Client: My starting design is a 70-residue minibinder against LrpA, an HTH-type transcriptional regulator from Ktedonobacterales.

Target sequence: MIQLDAVDKAILRELRENSRLSIRKLAEKVHMTAPAVNERVRRLEEQGIITRYTIQIDRSKLASAGQMMAFVQVMVESSDHRSFLRFAQNCAEIIEYYRIAGDACYLLKIQAPDTTALDEFLDRLLRYGNYRLNLVISGSVKEMEPID

Starting binder: SLDELFRNKRIIEVRFLSDKEVDGEPFEKYLVILERKGRPYGVETLYDKENDRWLLITIESKEFLRARLQ

Backbone model:
Amino acid sequence: MIQLDAVDKAILRELRENSRLSIRKLAEKVHMTAPAVNERVRRLEEQGIITRYTIQIDRSKLASAGQMMAFVQVMVESSDHRSFLRFAQNCAEIIEYYRIAGDACYLLKIQAPDTTALDEFLDRLLRYGNYRLNLVISGSVKEMEPID
Amino acid sequence: SLDELFRNKRIIEVRFLSDKEVDGEPFEKYLVILERKGRPYGVETLYDKENDRWLLITIESKEFLRARLQ
């Protein structure tokens, strides 16, 4: 169990806003020396609090704009769960998958370029069970700020 | 048209479900029953009468579809 102090939280907040900040700029923002901030950042990385640095992409500006996105409920028969998980782990169309409570066994978030690709994906999915797909019309992902 | 939306697929039935309003615009909701490779499946669509367009919203495989066709 790792405890974060107020400085650690301030560092994380600043890096979340702009992860390209130099150590010097970050130190200015959190009112510390550069060596002290550098040690804090390295510790956060070593402890696995910071797992990786990544980017967000505005996909509407890419040639792949217009991808279909959908959520899919799947009823997987009890004997097929292990093979389904292998399929899901290796299936490029499946972006996220969750085991869920209720009548359906899994909830998938998927992407496909068109209805032909979607049909082909659904044919493969049907080997594991029946499904109900809802096309995403619009959406938003909110960032949660639990660092207080 | 509906045939253009599902080119190269066999339409078995088109069933009116309800009227629907989305952002103040009227739509008609249909269940389209299709067959591909010998397998039936259902597609819910919204028909925009004003612009003569069909919008895909839901696809269901046979087991889910059966529950709706009773």

How does it sit?

Consultant: The structures and binding effects here are predictions from computer models, not measurements. The binder's fourth strand pairs with a target strand: binder I57, I59 and S61 make backbone hydrogen bonds to target L135, L133 and Y131. Binder E60 forms a salt bridge with target R132, and F64 rests against target M75 and N130 through R132. Binder K9, R36 and K37 meet D119 and D123 on a target helix.

Client: What happens with K9R and S61A in the binder?

Consultant: The modelled interface deteriorates, and the candidate has no reliable placement. K9 originally pairs with target D119, while S61 hydrogen-bonds to target N130 and Y131. Arginine keeps the charge but alanine loses the hydroxyl, making S61A the likelier cause, though neither is tested alone.

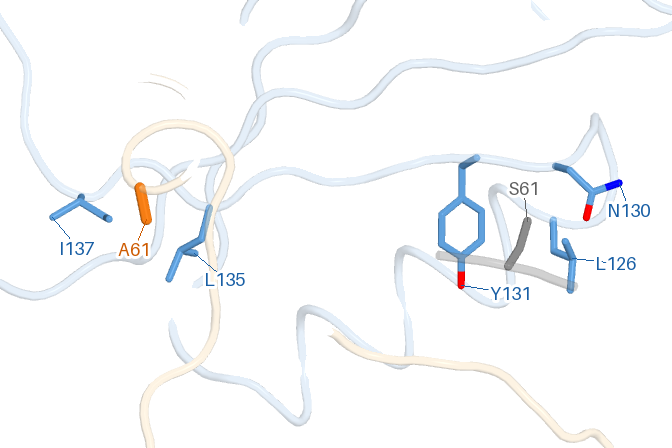
S61A near target N130 and Y131, with the variant laid onto the earlier pose, the old side chain gray, the new one orange and target residues blue. In every panel, a dashed line is a polar contact in that particular model; the text counts only contacts that most of the models share.

Client: How about E44R, I59K and F64Y?

Consultant: Predicted affinity is about the same, but the binder sits differently. R44 forms salt bridges with target D119 and D123, K59 leaves target L122 and L133 for the backbone of R127, and Y64 has no lasting contact. The starting design remains the current lead.

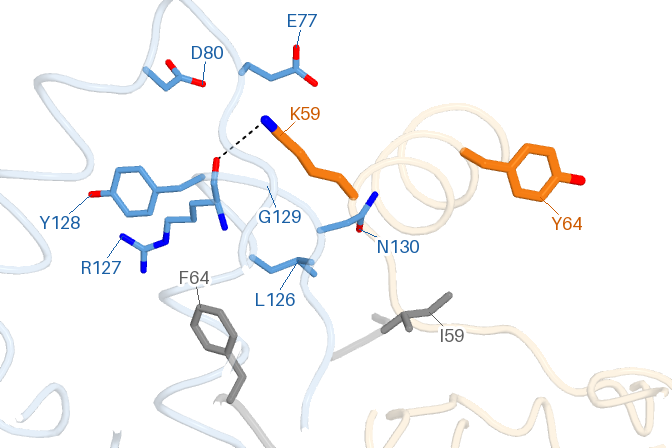
I59K and F64Y near target R127 and N130, with the old binder laid onto the new pose.

Client: And I59L with E60N?

Consultant: Predicted affinity is lower, with no dependable pose. Leucine reshapes the side chain that fits against target L122 and L133, and asparagine removes the charge facing target R132. Either could be responsible.

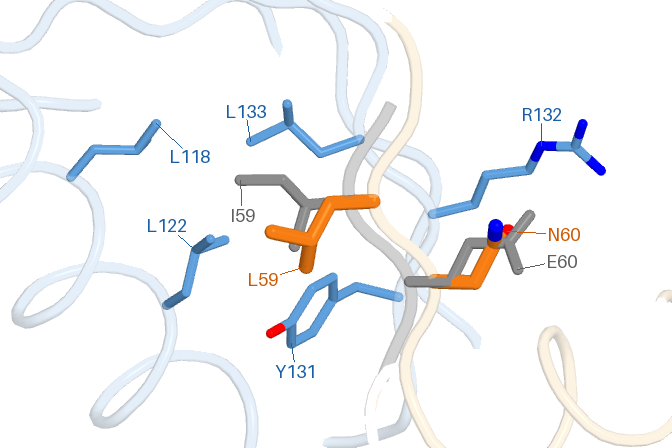
I59L and E60N near target L122, R132 and L133.

Client: What do I57A, I59M and S61N do?

Consultant: The modelled interface deteriorates, and the binder's position is uncertain. All three substitutions affect residues that pair with the target strand. Losing isoleucines, which favor strands, may loosen that edge, but the effects cannot be separated.

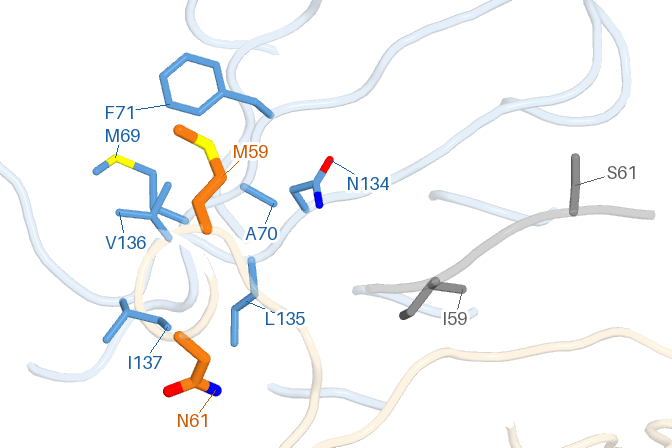
I59M and S61N near target N134 and L135, with the variant laid onto the earlier pose.

Client: What about I59E alone?

Consultant: This candidate has lower predicted affinity and no trustworthy pose. In the original arrangement, it would put a charge against target L122 and L133, which probably need a hydrophobic partner. Lysine at this position comes with a different pose, consistent with that reading.

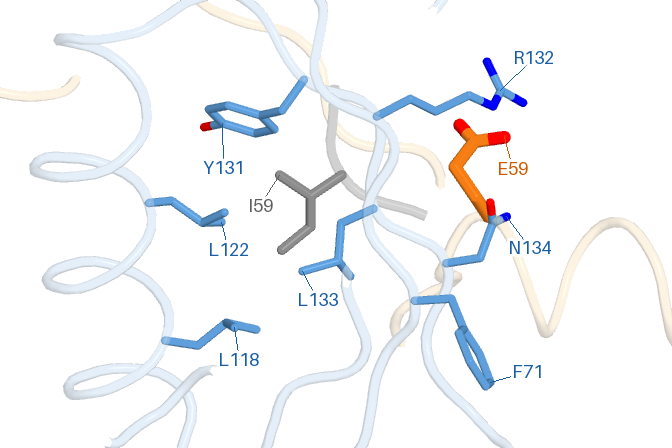
I59E near target L122 and L133, with the variant laid onto the earlier pose.

Client: Where do R39N and T58N take us?

Consultant: The modelled interface improves greatly, and this becomes the current lead. N39 gives up arginine's contact with target L126. N58 lies against target N134, without threonine's hydrogen bond to it or contact with R132. Elsewhere, binder S1 and L5 reach target T115 and D119. The binder may seat better overall, but the local contacts don't explain so large a gain.

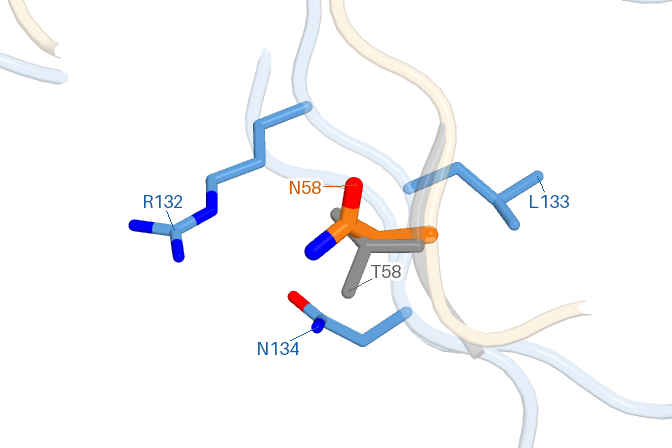
T58N beside target R132, L133 and N134.

Client: Suppose we add L5F, K29A and T45I.

Consultant: Predicted affinity is higher, so all three carry forward. F5 rests on target T115, whereas leucine lies against D119, and binder N58 trades its N134 contact for a hydrogen bond to the target's L133 backbone. Positions 29 and 45 stay off the interface. The ring's broad surface may help, though the credit belongs to the set.

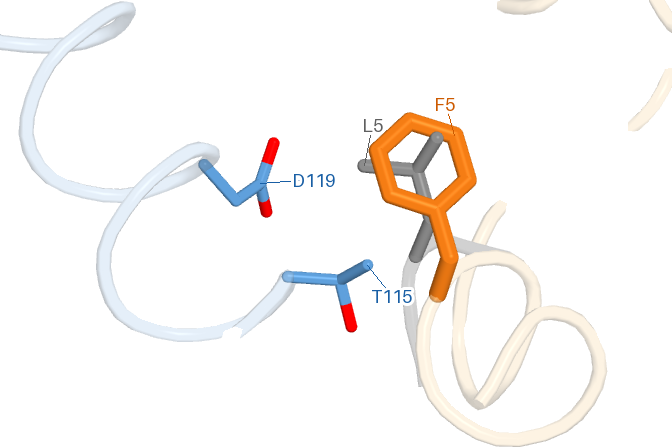
L5F beside target T115 and D119.

Client: Does I12K matter?

Consultant: The modelled interface is essentially unchanged. Neither side chain holds a contact with the target, and the current lead keeps isoleucine.

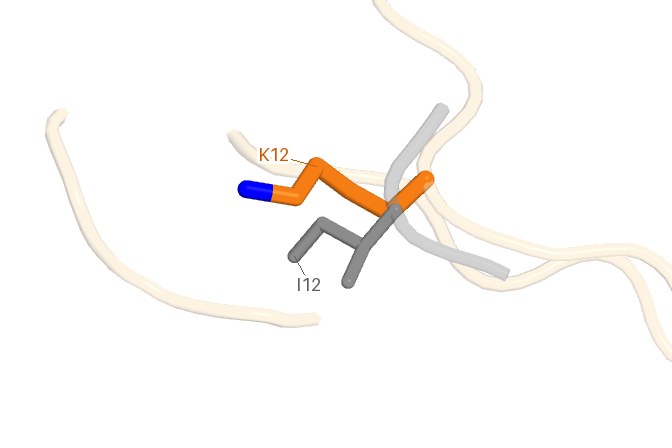
I12K, with no target residue close enough to draw.

Client: What of K37R, E60Q and F64L?

Consultant: Together they lower predicted affinity. R37 makes a salt bridge with target D123, but neutral Q60 loses the one with R132. L64 touches only target R132, where phenylalanine also covers M75, N130 and Y131. Those losses plausibly outweigh the gain.

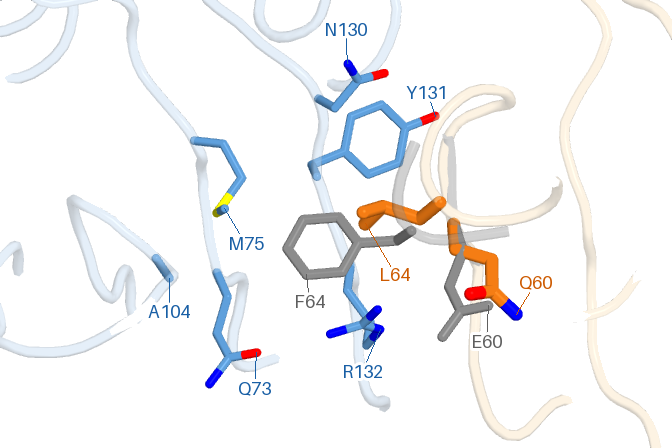
F64L and E60Q near target M75, Y131 and R132.

Client: And S61R with E63N?

Consultant: The modelled interface deteriorates sharply. R61 keeps the backbone pairing with target Y131 and reaches L126, but loses serine's side-chain hydrogen bonds. N63 only grazes target N130, and the backbone bonds from binder positions 62 and 63 to that residue disappear. This turn seems to depend on a close polar fit.

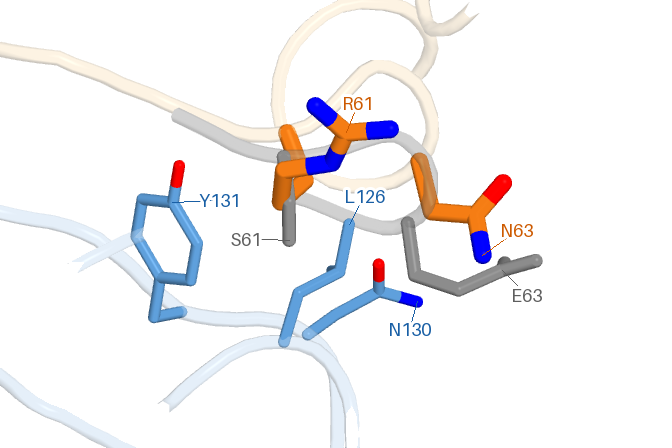
S61R and E63N near target L126, N130 and Y131.

Client: How do R36H, E63T and F64W fare?

Consultant: Predicted affinity comes out lower. H36 lacks arginine's salt bridges with target D119 and D123, probably because it is shorter and mostly uncharged. T63 adds a hydrogen bond to target N130, and W64 exchanges target M75 for Q73. The lost charge pairing is a reasonable suspect, but it isn't isolated.

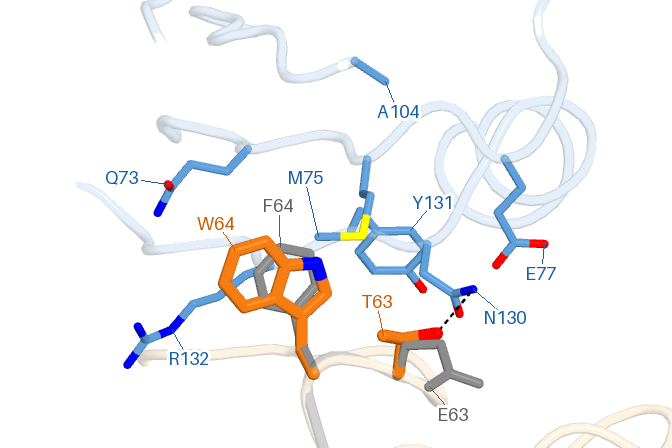
F64W and E63T near target Q73, M75 and N130.

Client: What does P40I do?

Consultant: The modelled interface improves, making this the current lead. Position 40 has no lasting target contact either way, but binder N39 now meets target L126, and R36 leans on D119 instead of D123 while keeping its salt bridges. Proline lacks a backbone NH and suits strands poorly, so isoleucine may steady the binder's third strand.

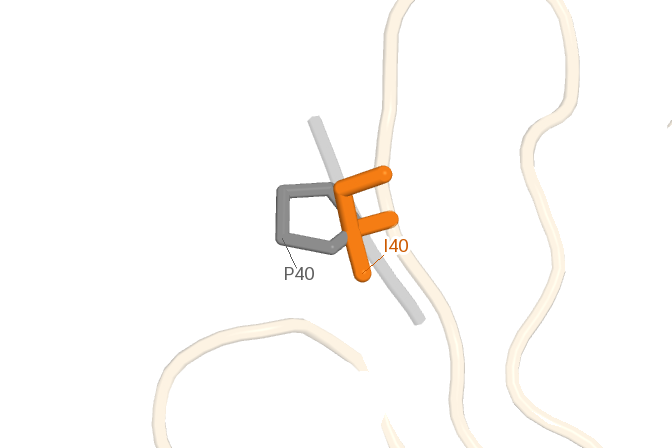
P40I, with no target residue near enough to show.

Client: And I57L?

Consultant: Predicted affinity holds level, so I57 stays. The hydrogen bond to target L135 comes from the backbone, which leucine supplies equally well.

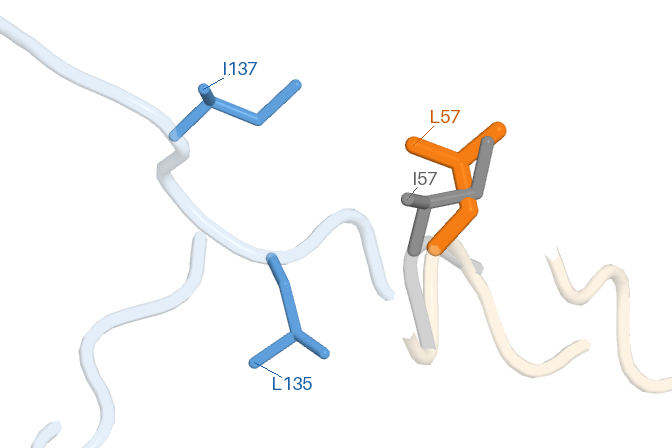
I57L beside target L135 and I137.

Client: What follows from R36Y, E60W and S61H?

Consultant: Predicted affinity is much lower. Y36 hydrogen-bonds to target D123 and W60 lies against R132, but neither can form the earlier salt bridges. H61 still bonds to target N130, yet loses serine's extra bond to the Y131 backbone. Aromatic bulk seems a poor replacement for these polar pairings.

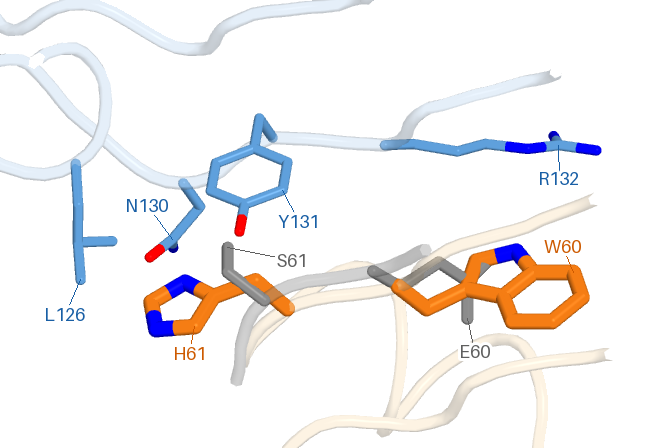
S61H and E60W near target N130, Y131 and R132.

Client: What about K37N, E60Y and S61P?

Consultant: The modelled interface deteriorates severely, leaving no credible pose. The charges facing target D123 and R132 are removed from these positions, and proline has neither serine's hydroxyl nor a backbone NH to offer target Y131. Any of these could contribute.

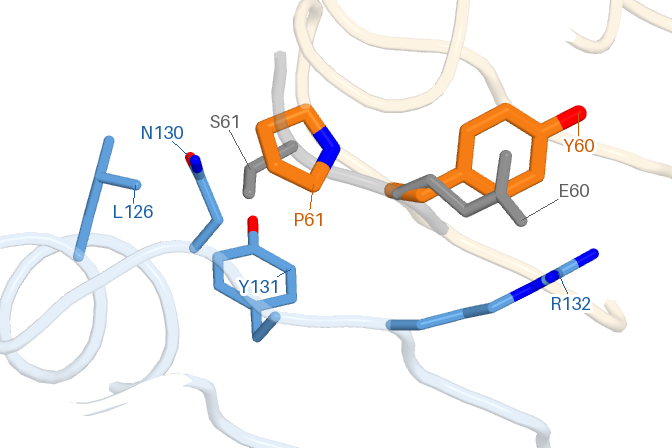
S61P and E60Y near target N130, Y131 and R132.

Client: How does S1N with S61K compare?

Consultant: This candidate's predicted affinity is far lower. Binder S1 merely brushes target T115, so its replacement probably matters less. K61 keeps the backbone pairing with target Y131 but loses serine's side-chain bonds, and binder K62 and E63 lose their backbone bonds to target N130. The long side chain likely disturbs the turn.

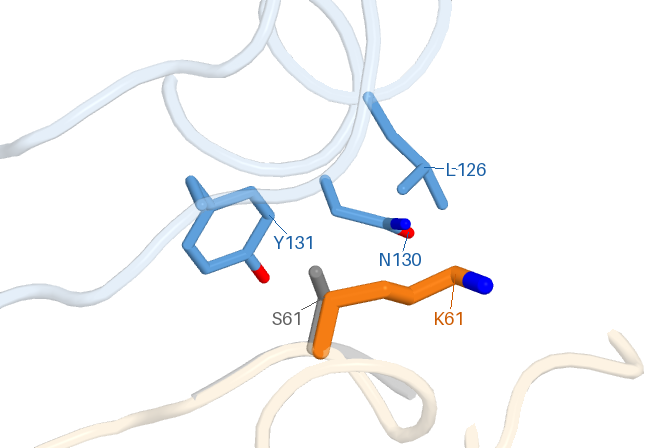
S61K near target L126, N130 and Y131.

Client: And E60R by itself?

Consultant: The modelled interface deteriorates. Arginine still lies against target R132, but like charges now replace the salt bridge. This suggests that glutamate's negative charge matters, in line with every other candidate that removes it.

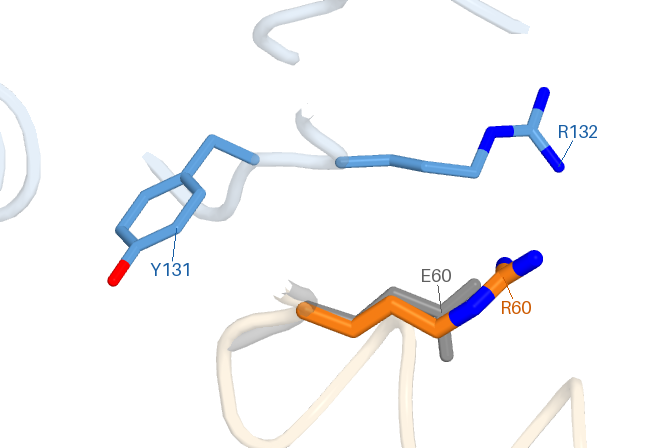
E60R beside target Y131 and R132.

Client: What do F5Y, Y41F and L56I change?

Consultant: Predicted affinity hardly moves. Y5 keeps the contact with target T115, F41 lets go of target Y131, and I56 meets target L135 more lightly than leucine. These peripheral contacts appear forgiving, and the current lead stands.

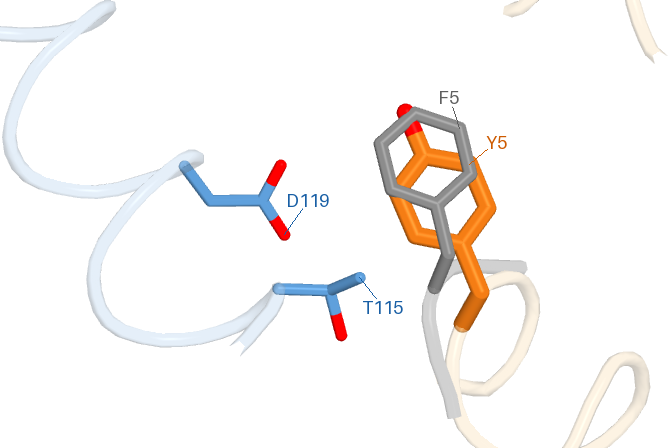
F5Y near target T115 and D119.

Client: And D23E with K62A?

Consultant: The modelled interface is much the same, so neither is kept. Position 23 only skims the target around S138. A62 preserves the backbone bond to target N130, which doesn't require lysine's side chain.

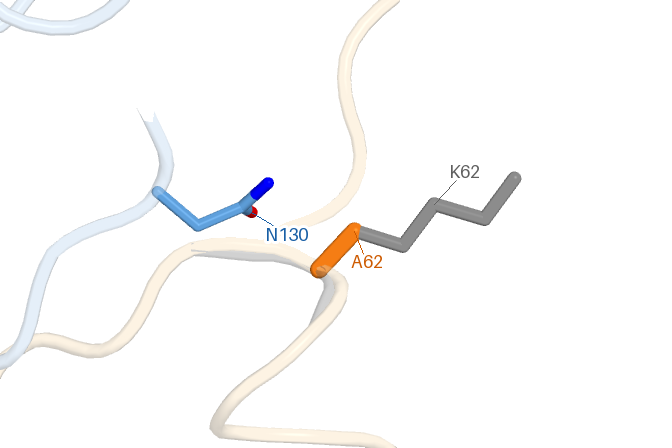
K62A beside target N130.

Client: Which design is best overall?

Consultant: The P40I candidate, which also carries L5F, K29A, R39N, T45I and T58N. Its modelled interface is confident, and its predicted affinity is far higher than the starting design's.

Final binder: SLDEFFRNKRIIEVRFLSDKEVDGEPFEAYLVILERKGNIYGVEILYDKENDRWLLINIESKEFLRARLQ

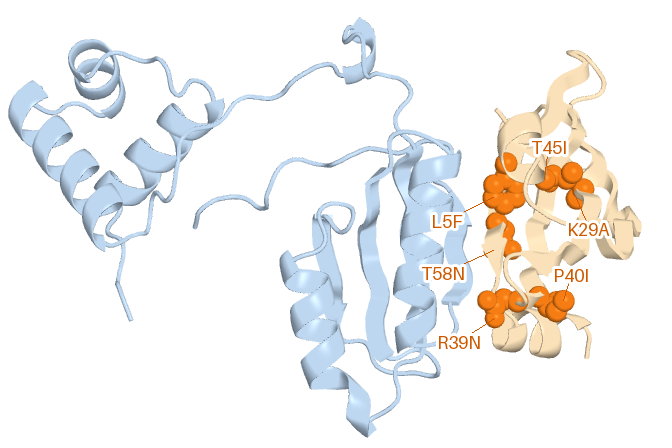
The final complex, with the target pale blue, the binder pale orange and side chains that differ from the start as orange spheres.

Client: So what does this target want from a binder?

Consultant: The predictions favor a strand paired with target Y131 through L135. Keep hydrophobic I59 against target L122 and L133, acidic E60 opposite R132, and small, hydrogen-bonding S61 beside N130 and Y131. Every candidate replacing that serine fares worse, though always with other substitutions present. Binder F64 supplies a ring near target M75, while basic K9, R36 and K37 complement target D119 and D123.

Around that core, the models favor N39 with N58, the set containing F5, and isoleucine over proline at position 40. Binder positions 12, 23, 57 and 62 tolerate the substitutions tried. Avoid a charge at 59 in this pose, a positive charge at 60, bulk or proline at 61, and giving up the salt bridges at 36.